Target, a restriction endonuclease from Streptomyces (possibly one domain of it): MRTETPDIETMRDSVTRALVDMPALPAPDAEALDTLAATLRGHVVVLVPEVEALAAQRPEGDVPGRVALACVEEARRKLRVRDGHTVQARLTTVQKLGRVVKALCDHFETLTG
Baseline binder, an 89-residue minibinder: MSDEELAKIIKEPKSKKDLKKLRKIFEKLIKEYKKEGDFETAEVLEKYLKEVEKNGPLNPKKPKQQELLANVFVIAEGQGAENMSKYFQ

Here is the predicted structure of the unmutated complex.
Amino acid sequence: MRTETPDIETMRDSVTRALVDMPALPAPDAEALDTLAATLRGHVVVLVPEVEALAAQRPEGDVPGRVALACVEEARRKLRVRDGHTVQARLTTVQKLGRVVKALCDHFETLTG
Amino acid sequence: MSDEELAKIIKEPKSKKDLKKLRKIFEKLIKEYKKEGDFETAEVLEKYLKEVEKNGPLNPKKPKQQELLANVFVIAEGQGAENMSKYFQ
């Protein structure tokens, strides 16, 4: 049986791998970077509709709701952009996706608190 | 320039010096986004610059200008200017 609530703790673990662990390695493995990027893209796919739904419940002109929607649009743009193949390009992609997932998690928690 | 200082001039550029700083920073980002094929993000930044250079600071009481301002803060945050959204008010 699956919960319908996003697993924010797991998603934040992935963010730490993207923003702290992988950049700290002198020679990160390309396959590990690809796996992490796919994981982060999956988190975006899960988080976007959740954050969007919460923002829609906010009053018109509500700043937290507006910023959350802007974050959703940024996340959608990042999903549409194709990255390069070098290890350096893969690490850059992982870091960009990590920042997006972190922001979506932050907005989800702000809008539910 | 600190992230807080950047957030302040994005929200309310008060001088031609502020506008020159914004132009310099955002033209670099626009060029990079276009190189990556992210024309949508580049367009958001171009729209922002055109508006503030012509008409001054965005009015967050106008819904479309609030939306544009929020998008610019999020874009800057995604480039590593952390916590920009908390300065949006």

Restriction endonucleases are enzymes that cut DNA. The site on this one is mostly helical. Its helices offer a nonpolar strip (V63, V67, A70, C71), many basic residues (R66, R77, K78, R80, K96, R99) and two acids (E73, E74), while nearby loops add E60, G61, V81 and R82.

The baseline meets this surface mainly with three helices. On helix 2, E36 forms a salt bridge with the target's K96. On helix 3, E40 does the same with R80, and T41 hydrogen-bonds to R77. On helix 4, Q66, E67, A70 and V74 lie along the nonpolar strip and R66. Near the end of the chain, F88 covers V63 and V67.

Every structure and every verdict here is a computer estimate based on predicted interfaces; nothing has been tested in the laboratory. For each variant, commit to a guess before reading the result.

Variant T41K

T41 sits on the binder's helix 3 and hydrogen-bonds to the target's R77. What verdict would you give T41K for binding the target?

Result: Unfavourable; predicted binding goes down by a wide margin, and T41 stays. The model does not settle on a placement for this variant, so its new contacts cannot be read. A likely reason is that lysine brings a longer side chain and a positive charge close to R77, which is also positive.

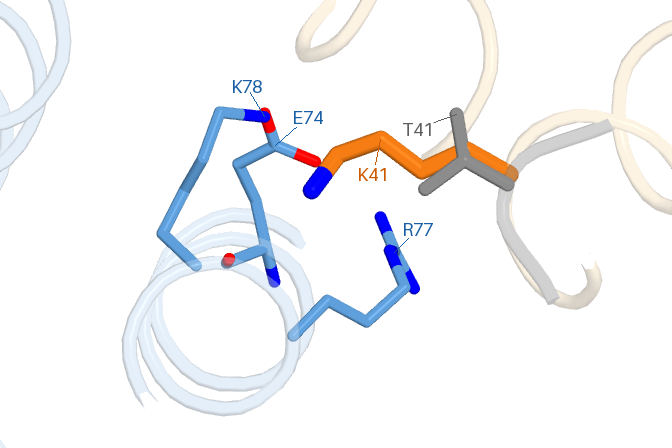
T41K laid onto the earlier design's pose, with the old side chain in gray, the new one in orange and the target's E74, R77 and K78 in blue. These views use one predicted model apiece and draw its polar contacts as dashes; the description keeps to bonds found in a majority of the models.

Variant N71R

N71 is on the binder's helix 4, where it makes only slight contact with the target's A70. True or false: relative to the baseline, N71R would favor binding to the target?

Result: False; it is predicted to disfavor binding, and strongly. N71 is kept. No dependable arrangement of the interface emerges, so what R71 would touch is unknown. Arginine is much larger than asparagine, and this spot beside A70 may not have room for it.

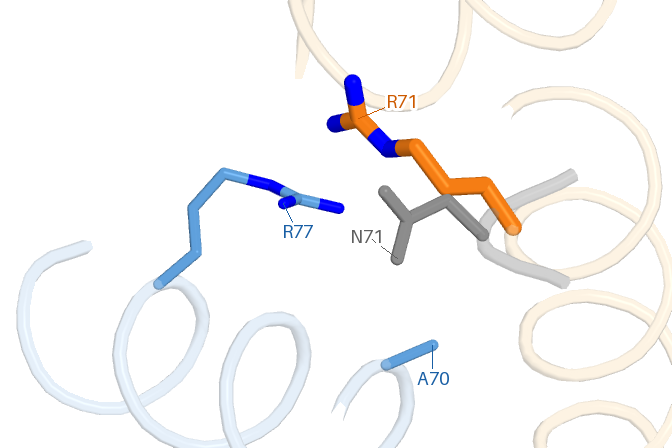
N71R on the binder's helix 4, with the target's A70 and R77.

Variant T41Y

Back to helix 3 and the hydrogen bond from T41 to the target's R77. This substitution adds an aromatic ring but no charge. Tighter or looser predicted binding after T41Y?

Result: Looser, according to the prediction, and by a large step. The baseline is unchanged. Again the model gives no trustworthy pose to inspect. Tyrosine is neutral, so charge cannot be the whole story at this position; bulk is an explanation that would fit both tyrosine and lysine.

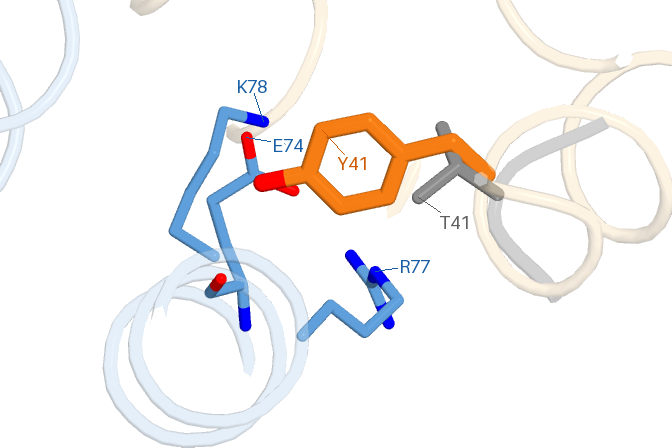
T41Y laid onto the earlier design's pose, with the target's E74, R77 and K78.

Variant A70S

The binder's own A70, on helix 4, packs against the target's R66 and V67. Serine is only slightly larger but carries a polar hydroxyl group. Is the effect of A70S on predicted affinity positive, negative, or null?

Result: Negative, and the predicted loss is large. Alanine remains in the baseline. The variant's interface is too uncertain to describe contact by contact. The plausible cost is a polar group placed beside the nonpolar V67.

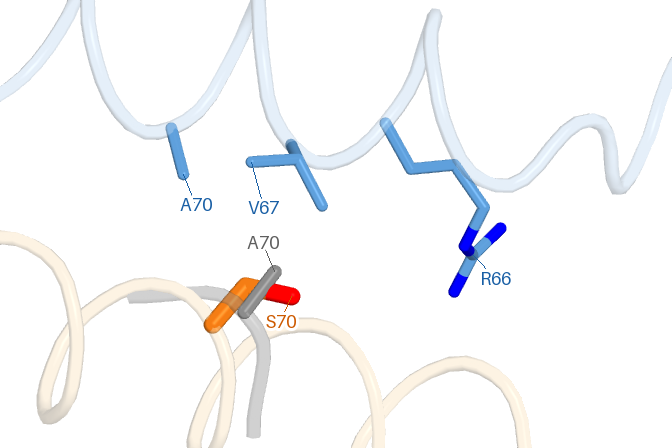
A70S on the binder's helix 4, with the target's R66, V67 and A70.

Variant E40H

E40, on the binder's helix 3, packs on the target's R77 and forms a salt bridge with R80. How would E40H change the binder's predicted engagement with the target?

Result: It weakens predicted engagement, a plain loss rather than a drastic one. E40 stays. The prediction for H40 is not firm enough to show what it touches. Histidine lacks glutamate's full negative charge, so the attraction to R77 and R80 is probably reduced.

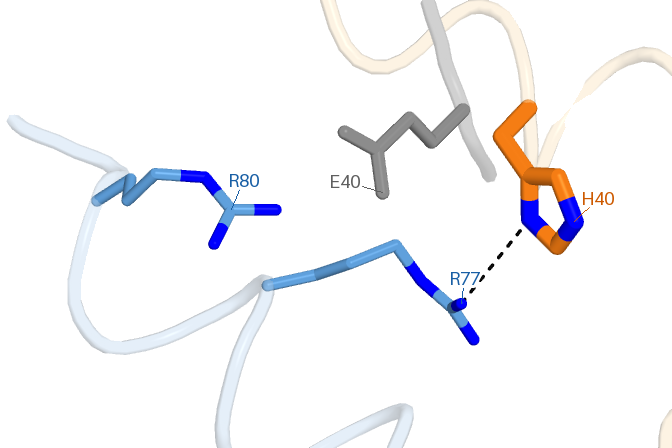
E40H on the binder's helix 3, facing the target's R77 and R80.

Variant Q66R

The binder's Q66, on helix 4, uses its side chain to hydrogen-bond to the backbone of the target's G61, and it also packs on the target's R66. What verdict would you give Q66R for binding the target?

Result: Unfavourable; binding is predicted to go down, by a plain margin. The baseline keeps glutamine. The position of the new side chain is left unresolved. An arginine here would face the target's own arginine at R66, and repulsion between like charges is the simplest explanation.

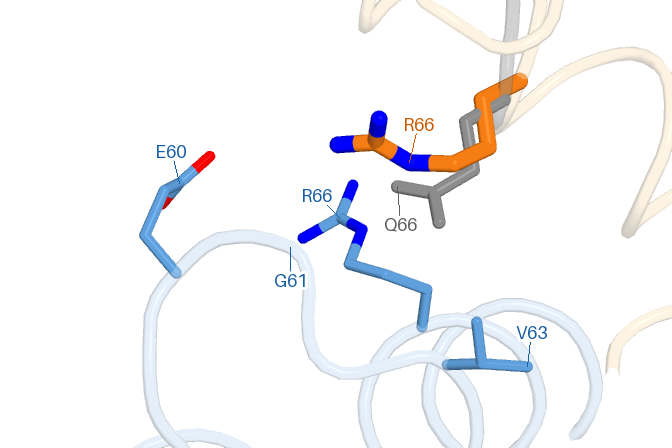
Q66R on the binder's helix 4, with the target's E60, G61, V63 and R66.

Variant G78W

G78 lies near the end of the binder's helix 4 and makes only light contact with the target's R99. The substitution replaces the smallest residue with the largest. True or false: relative to the baseline, G78W would favor binding to the target?

Result: False; it is predicted to disfavor binding by a wide margin, so G78 stays. The model commits to no clear pose for W78. Glycine has no side chain, and a close approach to the target here probably leaves little space for a broad ring system.

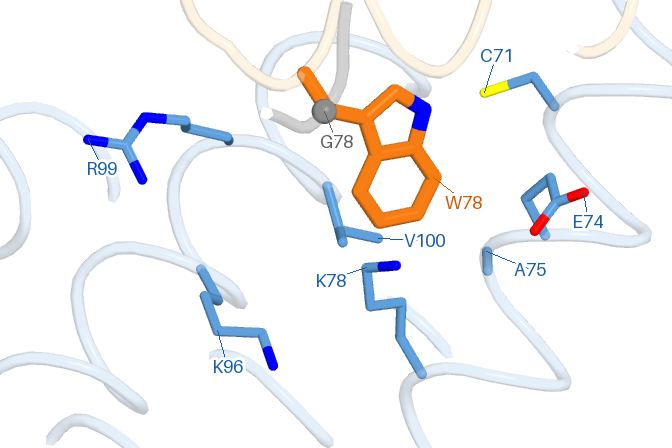
G78W near the end of helix 4, with the target's C71, E74, A75, K78, K96, R99 and V100.

Variant Q79D

Q79, next along helix 4, has no lasting contact with the target, although K96 and R99 are nearby. Tighter or looser predicted binding after Q79D?

Result: Tighter, by a large predicted margin. Q79D is carried forward, and the baseline now has D79. The aspartate makes light contact with K96 and R99, while the binder's A70 no longer packs on V67. The likely benefit is a negative charge placed near two positive ones.

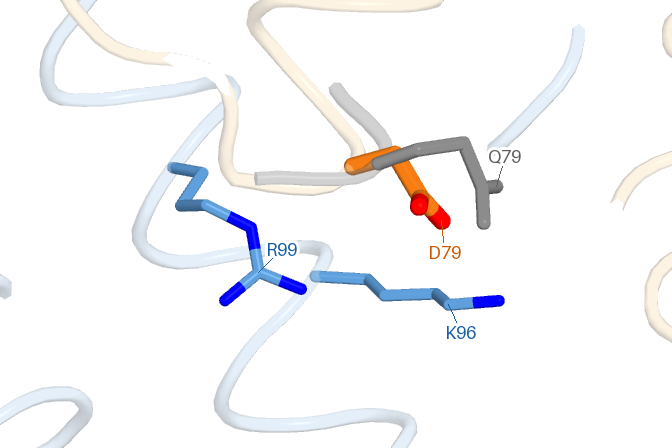
Q79D on the binder's helix 4, with the target's K96 and R99.

Variant D79I

The same position is now tested from the new baseline, in which D79 lightly touches the target's K96 and R99. Is the effect of D79I on predicted affinity positive, negative, or null?

Result: Negative, a plain predicted loss. D79 is retained. I79 keeps no steady contact with the target. Isoleucine is nonpolar and cannot attract K96 or R99 as an acid can, which fits the idea that charge matters here.

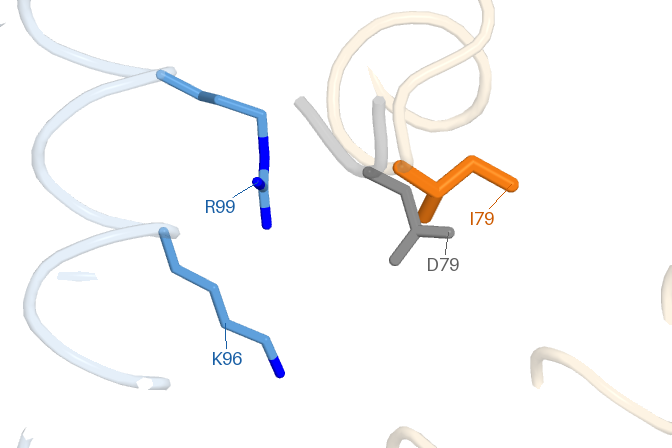
D79I on the binder's helix 4, with the target's K96 and R99.

Variant D38P

D38 sits in the loop between the binder's helices 2 and 3. In the current baseline it forms a salt bridge with the target's K78 and packs on V81. How would D38P change the binder's predicted engagement with the target?

Result: It weakens predicted engagement severely, and D38 stays. P38 does pack on R77, K78 and V81, and T41 gains a hydrogen bond to the target's E74. However, the salt bridge to K78 is gone, as are the one from E36 to K96 and the hydrogen bond from G78's backbone to R99. Proline has no charge to offer K78, which probably accounts for part of the loss.

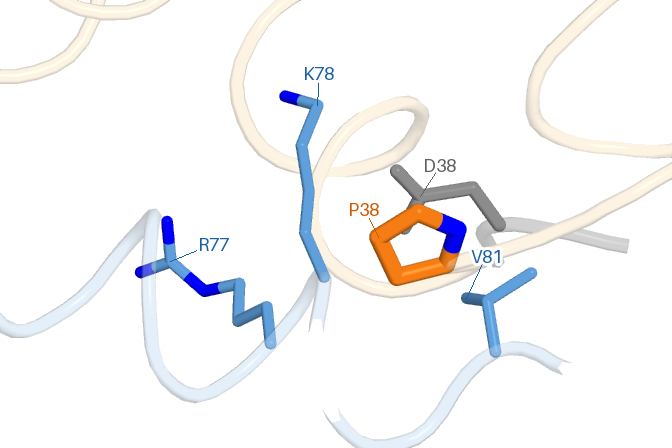
D38P in the loop before helix 3, with the target's R77, K78 and V81.

Variant S85D

S85, on the binder's helix 5, lightly touches the target's V67 and H107. What verdict would you give S85D for binding the target?

Result: Unfavourable; predicted binding drops sharply. Serine is kept. D85 has no steady contact with the target, and the hydrogen bond from G78's backbone to R99 disappears as well. One possible reason is that a full negative charge is poorly suited to a place beside nonpolar V67.

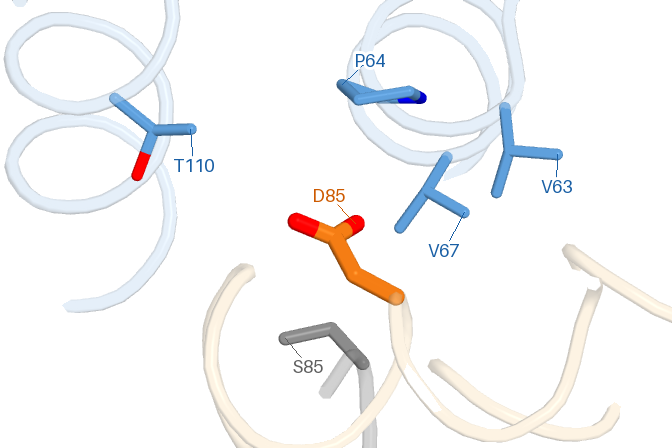
S85D on helix 5, with the old binder laid onto the new pose and the target's V63, P64, V67 and T110.

Variant Q66R, on the D79 baseline

This substitution returns now that the binder carries D79. Here Q66 packs on the target's R66. True or false: relative to this baseline, Q66R would favor binding to the target?

Result: False; it is predicted to disfavor binding, this time by a large margin. Q66 stays. Once more the contacts of R66 on the binder cannot be read with confidence. The earlier explanation still fits: two arginines would be brought close together.

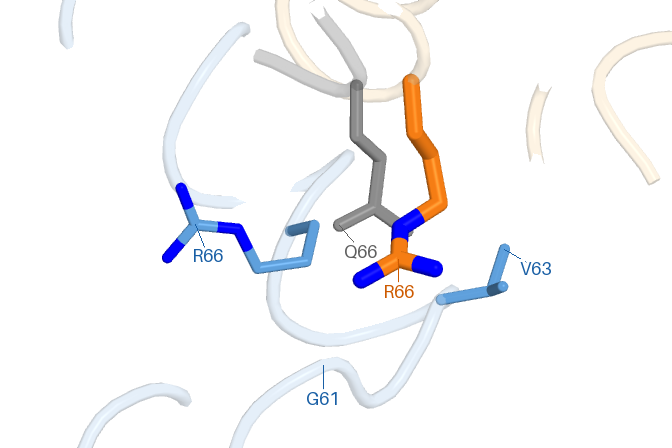
Q66R in the D79 background, with the target's G61, V63 and R66.

Variant A70V

The binder's A70 now makes only light contact with the target's R66 and A70. Valine keeps the position nonpolar but adds bulk. Tighter or looser predicted binding after A70V?

Result: Looser, a plain loss by prediction, so alanine stays. V70 does pack on the target's V67, yet this added contact does not bring a better verdict. The extra bulk may crowd a close approach between the helices.

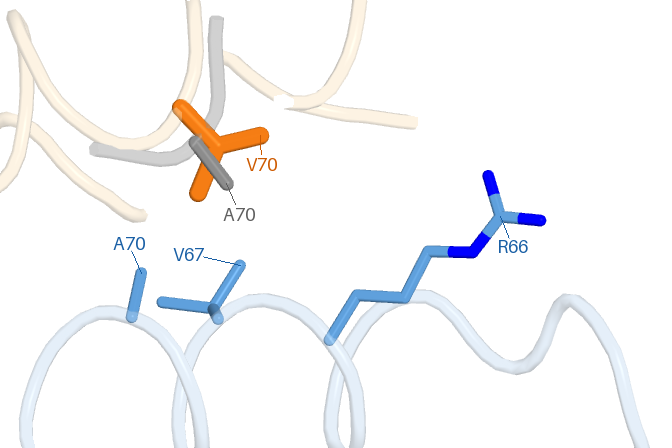
A70V on the binder's helix 4, with the target's R66, V67 and A70.

Variant Y33L

Y33, on the binder's helix 2, lies at the edge of the interface and only grazes the target's K78 and K96. Is the effect of Y33L on predicted affinity positive, negative, or null?

Result: Positive, a plain predicted gain. Y33L is carried forward and joins D79 in the baseline. L33 grazes the same two lysines. Elsewhere, Q66 now packs on G61 and N71 on the target's A70, although D79 comes close to E74, another acid. The direct contacts at position 33 do not explain the gain.

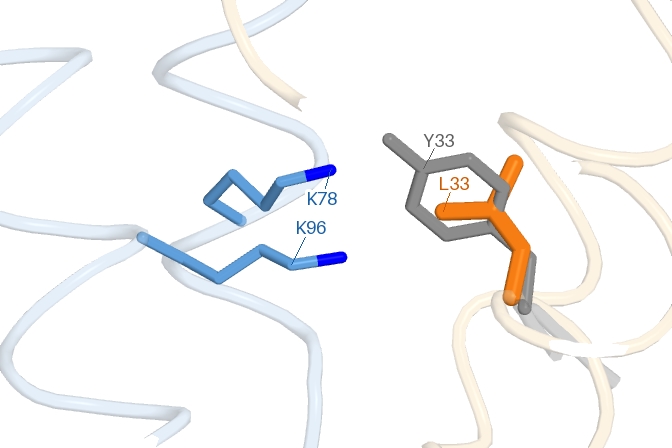
Y33L on the binder's helix 2, with the target's K78 and K96.

Variant A76L

A76 is on the binder's helix 4 but has no steady contact with the target. How would A76L change the binder's predicted engagement with the target?

Result: It strengthens predicted engagement, a plain gain. A76L is kept, so the baseline now carries L33, L76 and D79. L76 does not touch the target steadily either. The one recorded change is that D79 no longer sits close to E74, and whether that produces the gain is unclear.

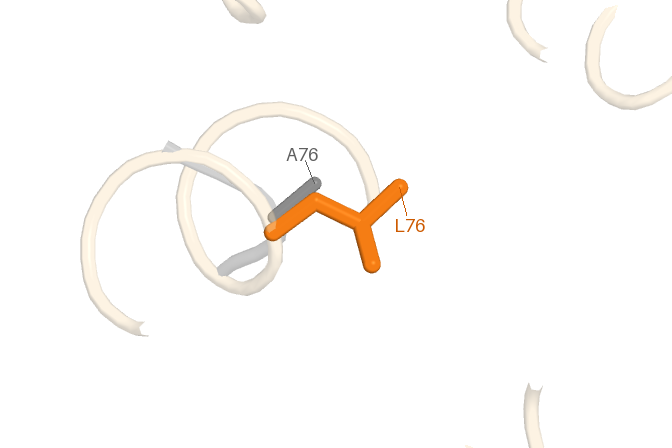
A76L on the binder's helix 4, where no target residue is close enough to be drawn.

Variant P63Y

P63, at the start of the binder's helix 4, lightly touches the target's E60 and R66. What verdict would you give P63Y for binding the target?

Result: Neutral; predicted binding is about flat, and proline stays. Y63 packs on R66 and hydrogen-bonds to it, but Q66 loses its hydrogen bond to the backbone of G61. The new contacts may simply be offset by the lost one.

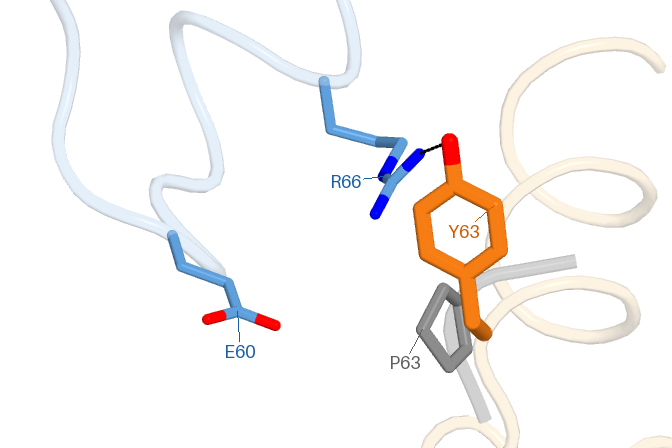
P63Y at the start of helix 4, with the target's E60 and R66.

Variant N71D

In the current baseline, N71 packs on the target's A70 and hydrogen-bonds to E73. Aspartate is close to asparagine in size but negatively charged. True or false: relative to the baseline, N71D would favor binding to the target?

Result: False; binding is predicted to be about unaffected, and N71 is kept. D71 only brushes A70 and loses the bond to E73, as might be expected when two acids meet. Meanwhile, the binder's E67 moves out of its close approach to E73 and packs on R66, which may make up the difference.

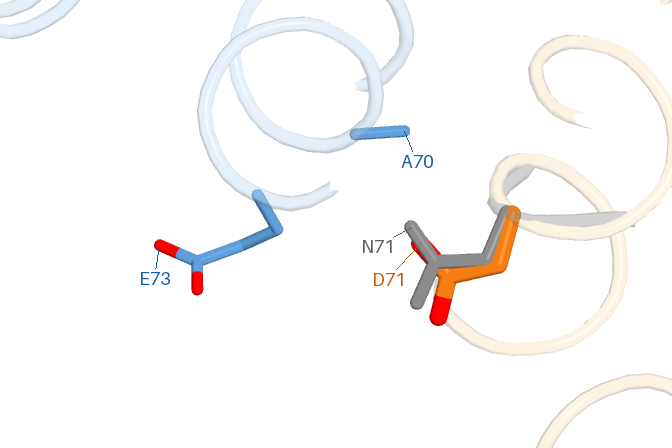
N71D on the binder's helix 4, with the target's A70 and E73.

Variant G80D

G80 is in the loop just after the binder's helix 4, where it lightly touches the target's R99. Tighter or looser predicted binding after G80D?

Result: Looser, by a large predicted margin, so G80 stays. D80 touches R99 as lightly as glycine did, and Q66 loses its hydrogen bond to the backbone of G61. An acid near an arginine might look promising, so charge does not explain this result. Losing glycine's flexibility in the loop is one possibility.

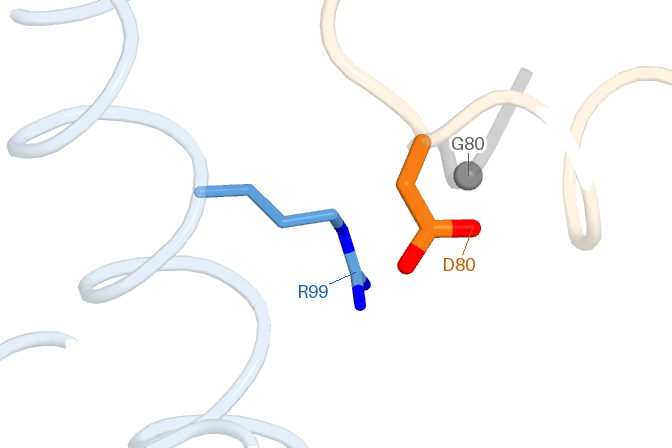
G80D in the loop after helix 4, with the target's R99.

The final design

The last baseline is the best design overall. It differs from the start by Y33L, A76L and Q79D, and is predicted to bind far better.

Final binder: MSDEELAKIIKEPKSKKDLKKLRKIFEKLIKELKKEGDFETAEVLEKYLKEVEKNGPLNPKKPKQQELLANVFVILEGDGAENMSKYFQ

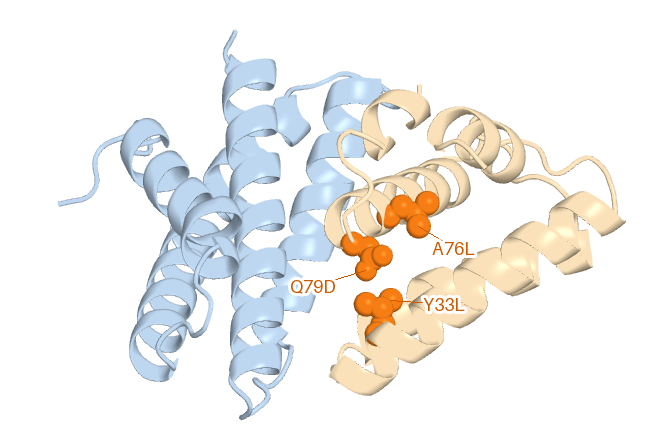
The whole final complex, with the target in pale blue, the binder in pale orange and the side chains that differ from the start as orange spheres.

What this target asks of a binder

The predictions favor acids placed opposite the target's basic residues. In the final model, E36 and D79 pair with K96, D38 with K78, and E40 with R80. Losing the acid at position 38, 40 or 79 lowers the predicted binding each time, while E36 was never varied. Placement matters as much as charge: acids at 80 and 85 are strongly disfavored, and one at 71 brings no gain.

Along the nonpolar strip, the predictions favor a small, nonpolar residue at 70, since both serine and valine do worse than alanine. V74 and F88 cover neighbouring parts of the strip in the final model, but neither was tested by substitution.

Between these regions, modest polar side chains do well. T41 bonds to R77, and both larger replacements fare far worse. Q66 reaches G61 and R66, and arginine is disfavored there in both backgrounds. N71 bonds to E73; arginine is strongly disfavored, while the similarly sized aspartate is about neutral. Glycine is favored at 78 and 80, though only one replacement was tried at each.

Leucines at 33 and 76 also improve the prediction, for reasons the contacts do not show. Overall, the predictions advise against adding positive charge near the target's arginines, putting bulk where the helices lie close, and assuming that one more contact means a better binder.